A binder for this rubrerythrin diiron-binding domain-containing protein faced a mixed chemical problem. The site, built from helices and adjoining loops, set aromatic and aliphatic side chains among charged groups, so the binder had to cover greasy surface while finding partners for the polar atoms beside it. All structures and outcomes here were computed rather than measured, with each change in binding reflecting how a structure prediction model rated that variant's interface.

Target sequence: MFYSEYDMFYRIPCMPSYGYMGYGSKVTYKKLEYALSLVKKAVEGEKEDELFYDYLISVAPTKEEKDMIKSIRNDERKHFKMFRKIYKDFTGKDIKLSDKVTFKKPKSYIKGIKKALFGELSAVEKYRDIRAGLSYRYYRDMVFEIITDEFKHSGKYNYILNINCCNMNMNYNDKVEIDSISNGWILY

Starting nanobody: EVQLVESGGGVVQPGGSLRLSCAASGFISDFPVMYWYRQAAGIERELIASITVDNFPVYVDSVKGRFTISRDNSENTMYLQMNSLRAEDTGLYYCAAKALINQRYFKSKTYWGQGTLVTVSS

In the starting model, the binder's CDR1 and CDR2 loops gathered around target Asp89, Phe90 and Tyr136, with CDR2 also reaching target Tyr29 and Leu32. Framework Leu47 rested on target Thr91 and Gly92. CDR3 covered the area around target Tyr138, and its Lys98 formed a salt bridge with target Asp89, close to the like charge of target Lys85. Each round was built on and compared with the reference, the best design so far, initially this nanobody.

Round 1 tried p.Phe106Tyr in CDR3, which was predicted to be neutral. The phenylalanine had packed against target Met82, Tyr138, Asp141 and Met142, with a backbone hydrogen bond to Tyr138. Tyrosine kept most of this, trading contact with target Asp141 for packing and a hydrogen bond at Glu145. The new bond may only have repaid the cost of stripping water from the hydroxyl. The reference stayed.

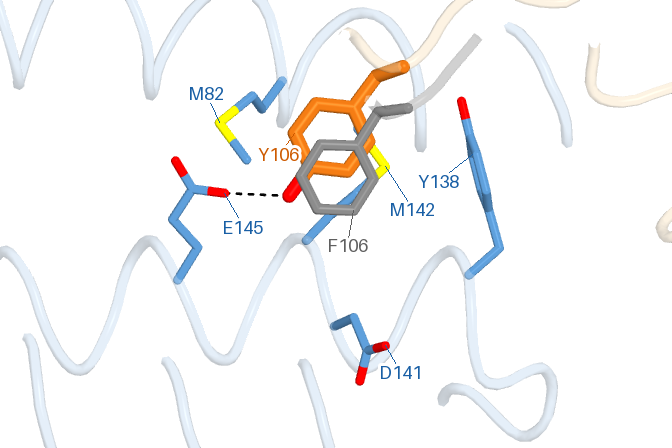
Edit p.Phe106Tyr, old side chain gray and new orange, with target Met82, Tyr138, Asp141, Met142 and Glu145 in blue. Each close-up shows one of several predicted models, with close polar atoms joined by dashes; the discussion ignores those that don't recur across predictions.

With p.Ser108Val in round 2, predicted affinity fell sharply. This CDR3 serine had hydrogen-bonded to target Lys85, and the variant could not be placed reliably on the target. Valine has no hydroxyl and would put a branched hydrocarbon beside a charged amine, a plausible reason for the loss. The edit was dropped.

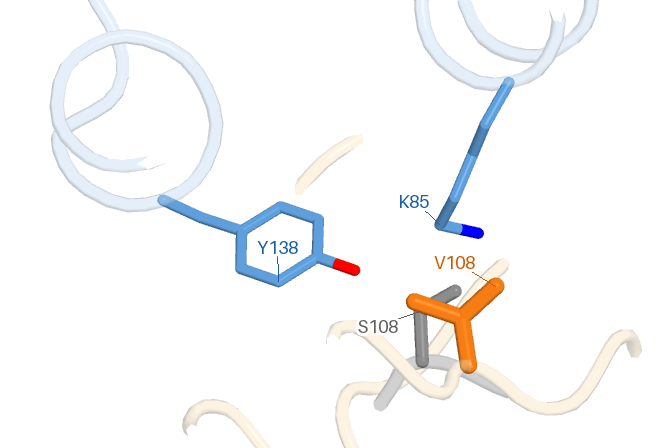
Edit p.Ser108Val beside target Lys85 and Tyr138.

Round 3 combined p.Phe56Tyr/p.Asn102Ser/p.Phe106Leu/p.Ser108Glu, a set predicted to be strongly deleterious. In CDR2, Phe56 had lain against target Tyr29 and Leu32, while Asn102 in CDR3 only grazed target Tyr138. The set also removed the binder's ring at 106 and hydroxyl at 108. No dependable binding geometry emerged, and the set was discarded with no single edit identifiable as the cause.

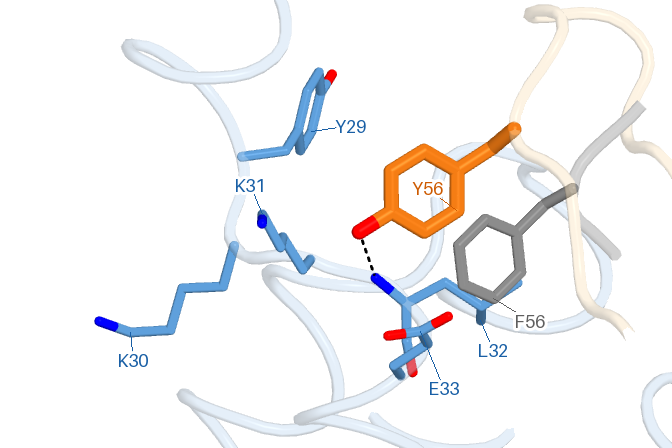
Edit p.Phe56Tyr with the target stretch from Tyr29 to Glu33.

In round 4, p.Tyr35Arg/p.Phe106Leu lowered predicted affinity greatly. Tyr35 in CDR1 had packed against target Asp89 and hydrogen-bonded to its backbone. Arginine might seem a natural partner for an aspartate, but the model found no convincing arrangement. Losing either aromatic side chain could have been responsible, and neither edit was kept.

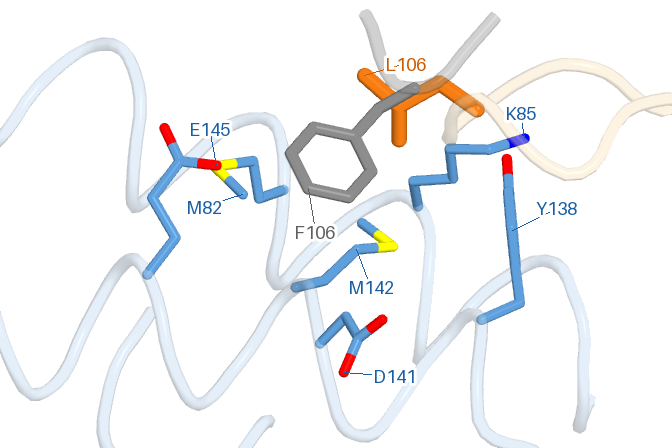
Edit p.Phe106Leu among target Met82, Lys85, Tyr138 and Met142.

Round 5 made p.Tyr35Leu alone, and predicted affinity dropped steeply. The binder's placement became uncertain. Leucine is hydrophobic, but its side chain cannot hydrogen-bond to the backbone of target Asp89, which suggested that this position needed tyrosine's reach, ring or hydroxyl. Tyrosine stayed.

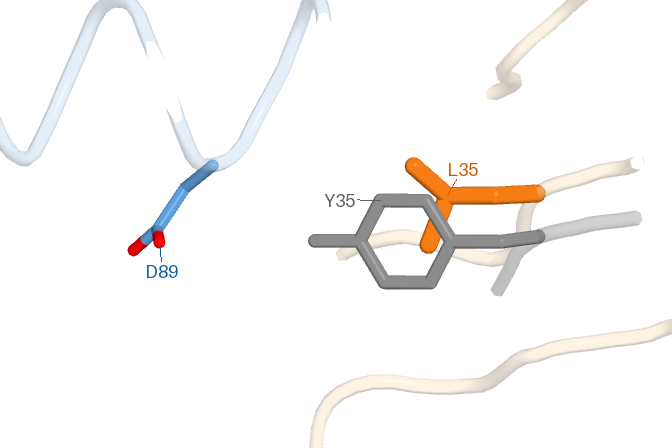
Edit p.Tyr35Leu next to target Asp89.

The round 6 set, p.Val33Phe/p.Tyr35Asn/p.Leu100Val/p.Phe106Leu, was predicted to be highly deleterious. Val33 in CDR1 had touched target Phe90, and Leu100 in CDR3 had lain against target Tyr136 and Tyr138. Enlarging one contact residue while shrinking the others may have spoiled the overall fit, but there was no trustworthy structure to show how. The set was dropped.

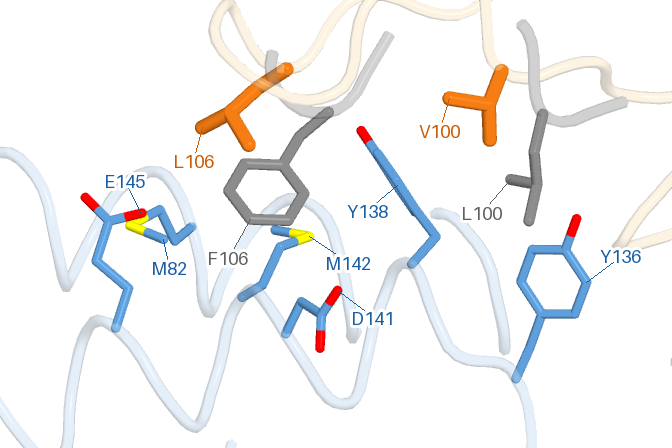
Edits p.Leu100Val/p.Phe106Leu near target Met82, Tyr136, Tyr138 and Met142.

Round 7 paired p.Val33Ile/p.Phe106Tyr and left predicted affinity essentially unchanged. Isoleucine retained valine's contact with target Phe90 and extended to Asp89 and Tyr139, while binder Tyr106 again hydrogen-bonded to target Glu145. These conservative replacements were accommodated, but the added contacts brought no clear advantage, and the reference stood.

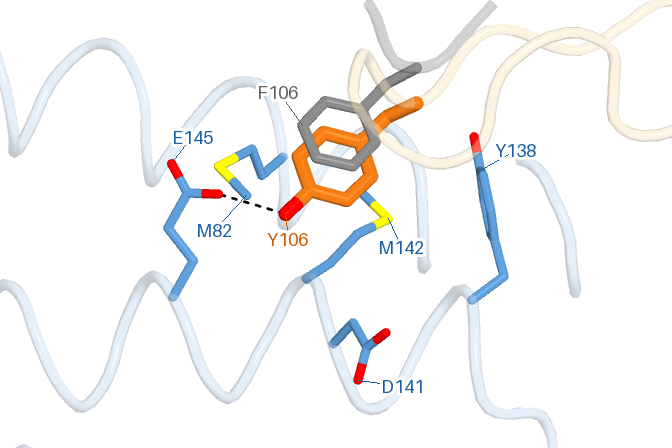
Edit p.Phe106Tyr near target Tyr138 and Glu145, with the old binder laid onto the new pose.

For p.Pro32Tyr/p.Phe56Tyr/p.Val58Phe/p.Gln103Trp in round 8, predicted affinity fell a long way. Pro32 in CDR1 had rested on target Tyr136, and Val58 in CDR2 had brushed target Phe90. Gln103 in CDR3 had packed against target Tyr138 and hydrogen-bonded to Asp141. Every replacement was larger, so crowding was a possibility, though the complex was too uncertain to confirm it. None was retained.

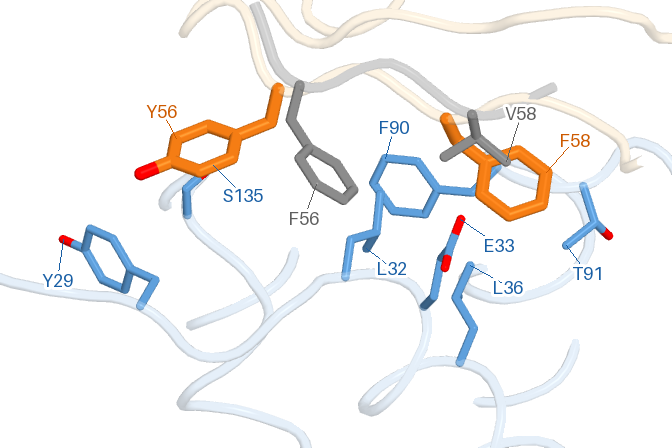
Edits p.Phe56Tyr/p.Val58Phe with target Tyr29, Leu32, Phe90 and Thr91.

Round 9 introduced p.Leu100Val/p.Gln103Val, and predicted affinity rose. Binder Val100 kept the contact with target Tyr138 but no longer reached Tyr136. Binder Val103 gave up glutamine's packing and hydrogen bond without making any lasting contact, while Phe106 gained packing against target Glu145. Smaller side chains may have let CDR3 settle differently, but the contacts, mostly losses, did not readily explain the gain. Both edits entered the new reference.

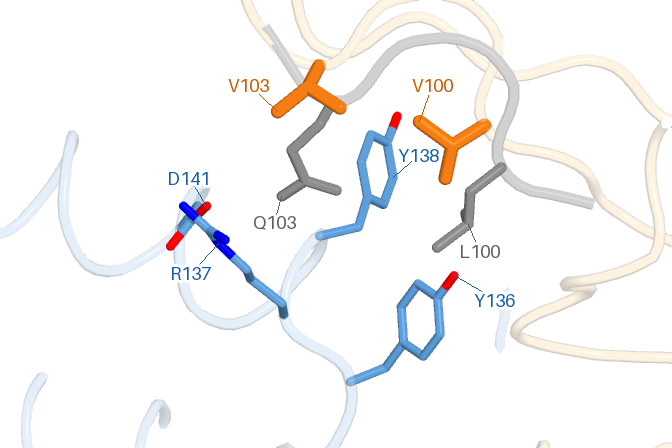
Edits p.Leu100Val/p.Gln103Val beside target Tyr136, Arg137, Tyr138 and Asp141.

In round 10, p.Pro57Lys made no appreciable difference to predicted affinity. Neither proline nor lysine at this CDR2 position engaged the target consistently, which probably explained why so large a chemical change was tolerated. The reference was unchanged.

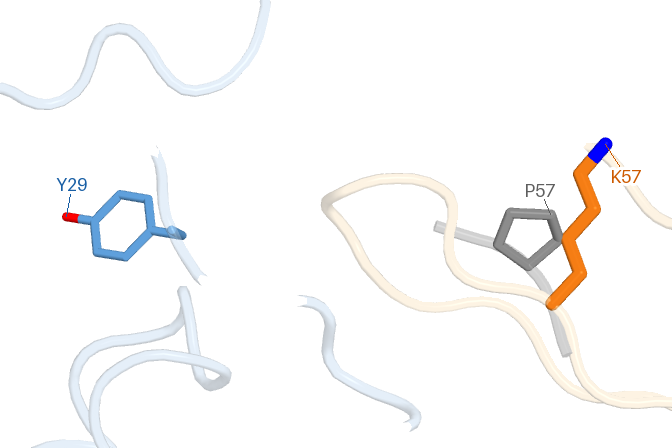
Edit p.Pro57Lys shown with target Tyr29.

Round 11 tested p.Asp30Leu/p.Phe106Met, predicted to be severely deleterious. In the reference, Asp30 of CDR1 had both packed against and hydrogen-bonded to target Tyr136. Leucine removed that polar group, and methionine put a flexible chain in place of the flat ring beside target Met82 and Tyr138. Either could have left the binder without a well-defined position, and both were rejected.

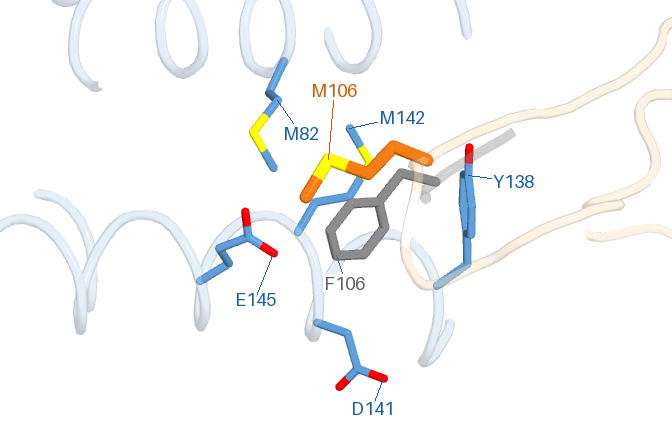
Edit p.Phe106Met near target Met82, Tyr138 and Met142, with the variant laid onto the earlier design's pose.

After p.Pro32Tyr/p.Phe56Met in round 12, predicted affinity was far lower. The pair replaced the rigid proline against target Tyr136 and the aromatic ring against target Tyr29 and Leu32. Altered loop shape or poorer packing may have contributed, but the new contacts could not be read with confidence. The pair was set aside.

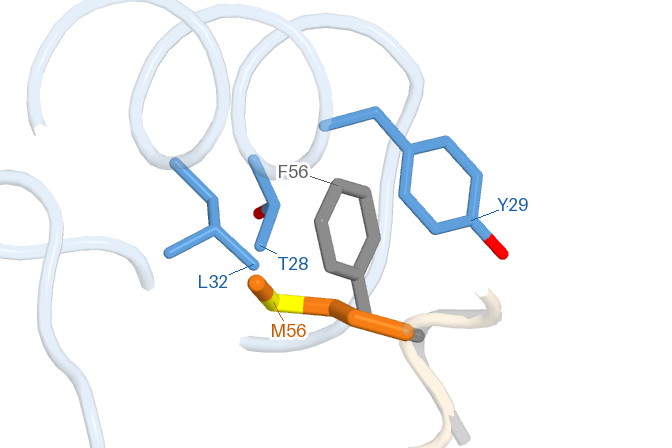
Edit p.Phe56Met near target Thr28, Tyr29 and Leu32, with the variant superimposed on the earlier design's pose.

Round 13 brought p.Pro32Gln/p.Thr52Gly and a large fall in predicted affinity. Thr52 in CDR2 had sat against target Phe90, as binder Pro32 had against target Tyr136. Removing a proline and adding a glycine both free the backbone, so looser loops might explain why no reliable complex formed in the model. Neither edit was carried forward.

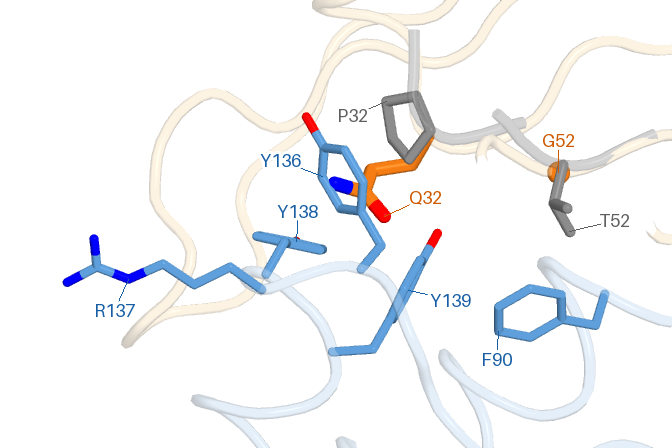
Edits p.Pro32Gln/p.Thr52Gly with target Phe90 and Tyr136 through Tyr139.

The edits of round 14, p.Thr52Trp/p.Lys98Arg, were predicted to be strongly deleterious. Tryptophan may have been too bulky beside target Phe90. Arginine preserved the charge that had paired with target Asp89, but changed its shape and reach. The binding mode was unresolved, the two effects could not be separated, and the reference held.

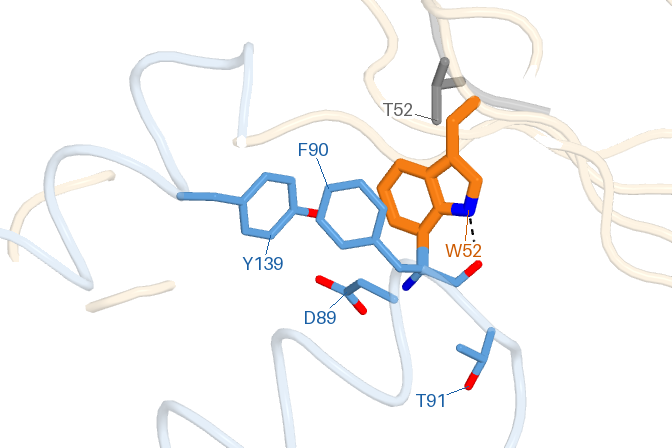
Edit p.Thr52Trp among target Asp89, Phe90, Thr91 and Tyr139.

Round 15 made p.Tyr35Thr, and predicted affinity declined heavily. Threonine lost tyrosine's hold on target Asp89 and found no stable substitute. The binder shifted: its Val33 met target Tyr139, its Phe56 left target Leu32 and picked up Ser25 and Ser135, and its Asp30 lost the hydrogen bond to target Tyr136. Together with round 5, this suggested that neither a short hydroxyl-bearing side chain nor a plain hydrophobic one could replace tyrosine, which was retained.

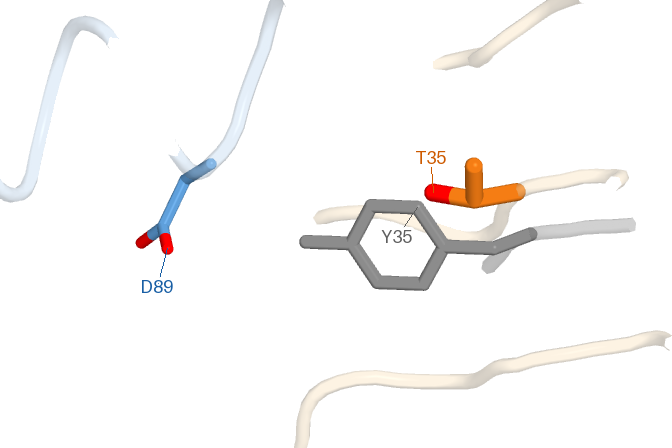
Edit p.Tyr35Thr next to target Asp89.

In round 16, p.Thr52Ser was predicted to be beneficial. Serine still touched target Phe90, while elsewhere in CDR2, Asn55 gained packing against target Tyr29 and Val58 against target Thr91. Removing a methyl group while keeping the hydroxyl may have let the loop sit closer. That reading was compatible with the losses seen with glycine and tryptophan, although each had come with another edit. This variant became the reference.

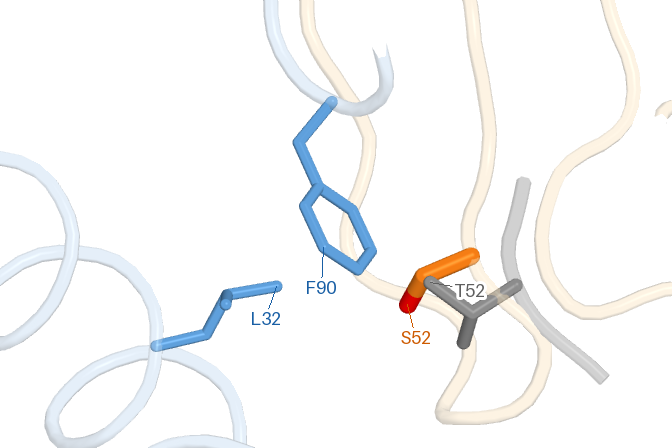
Edit p.Thr52Ser beside target Leu32 and Phe90.

Round 17 combined p.Val33Ile/p.Pro57Lys/p.Val103Gln/p.Lys107Glu, and predicted affinity rose. Binder Ile33 contacted target Asp89 as well as Phe90. Where binder Val103 had only skimmed target Asp141, the restored glutamine hydrogen-bonded to it and to the backbone of target Arg137, and packed against Arg137 and Tyr138. Binder Lys57 just grazed target Tyr29, and CDR3 position 107 had only marginal contact with target Tyr138 before and after. The glutamine and isoleucine offered the most visible explanation, but no edit was isolated on this background. All four were kept.

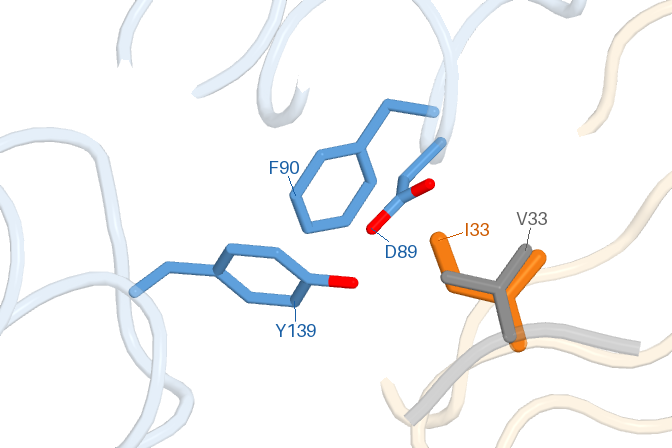
Edit p.Val33Ile with target Asp89, Phe90 and Tyr139.

The round 17 design was the best of the series, differing from the start by p.Val33Ile/p.Thr52Ser/p.Pro57Lys/p.Leu100Val/p.Lys107Glu. Its predicted affinity was far higher than the starting nanobody's, and its interface was modelled with moderate confidence.

Final nanobody: EVQLVESGGGVVQPGGSLRLSCAASGFISDFPIMYWYRQAAGIERELIASISVDNFKVYVDSVKGRFTISRDNSENTMYLQMNSLRAEDTGLYYCAAKAVINQRYFESKTYWGQGTLVTVSS

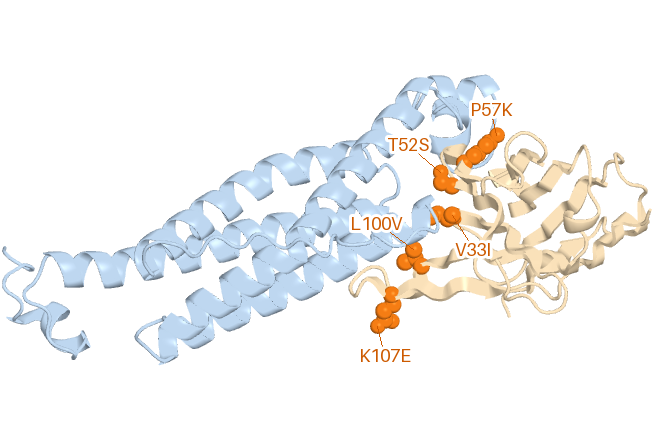
The whole final complex, with the target pale blue, the binder pale orange and side chains that differ from the start as orange spheres.

Around target Asp89 and Phe90, the predictions favored a binder with tyrosine at 35 to reach the backbone, a small serine at 52, and valine or isoleucine at 33, with Lys98 supplying a salt bridge. Opposite target Lys85, they favored a hydrogen-bonding serine at binder position 108. The preferences at 35, 52 and 108 had the clearest support, because single edits tested them.

Around target Tyr138, the favored designs carried an aromatic ring at binder position 106, where phenylalanine and tyrosine fared alike, and the best added a compact Val100 and a polar Gln103. It also kept binder Asp30 and Pro32 against target Tyr136, and binder Phe56 against target Tyr29, Leu32 and their neighbours, though these positions were varied only in combinations. The predictions argued against shortening binder Tyr35 or putting valine at 108 and, less directly, against losing the ring at 106, replacing Pro32 or Phe56, or placing glycine or a bulky residue at 52.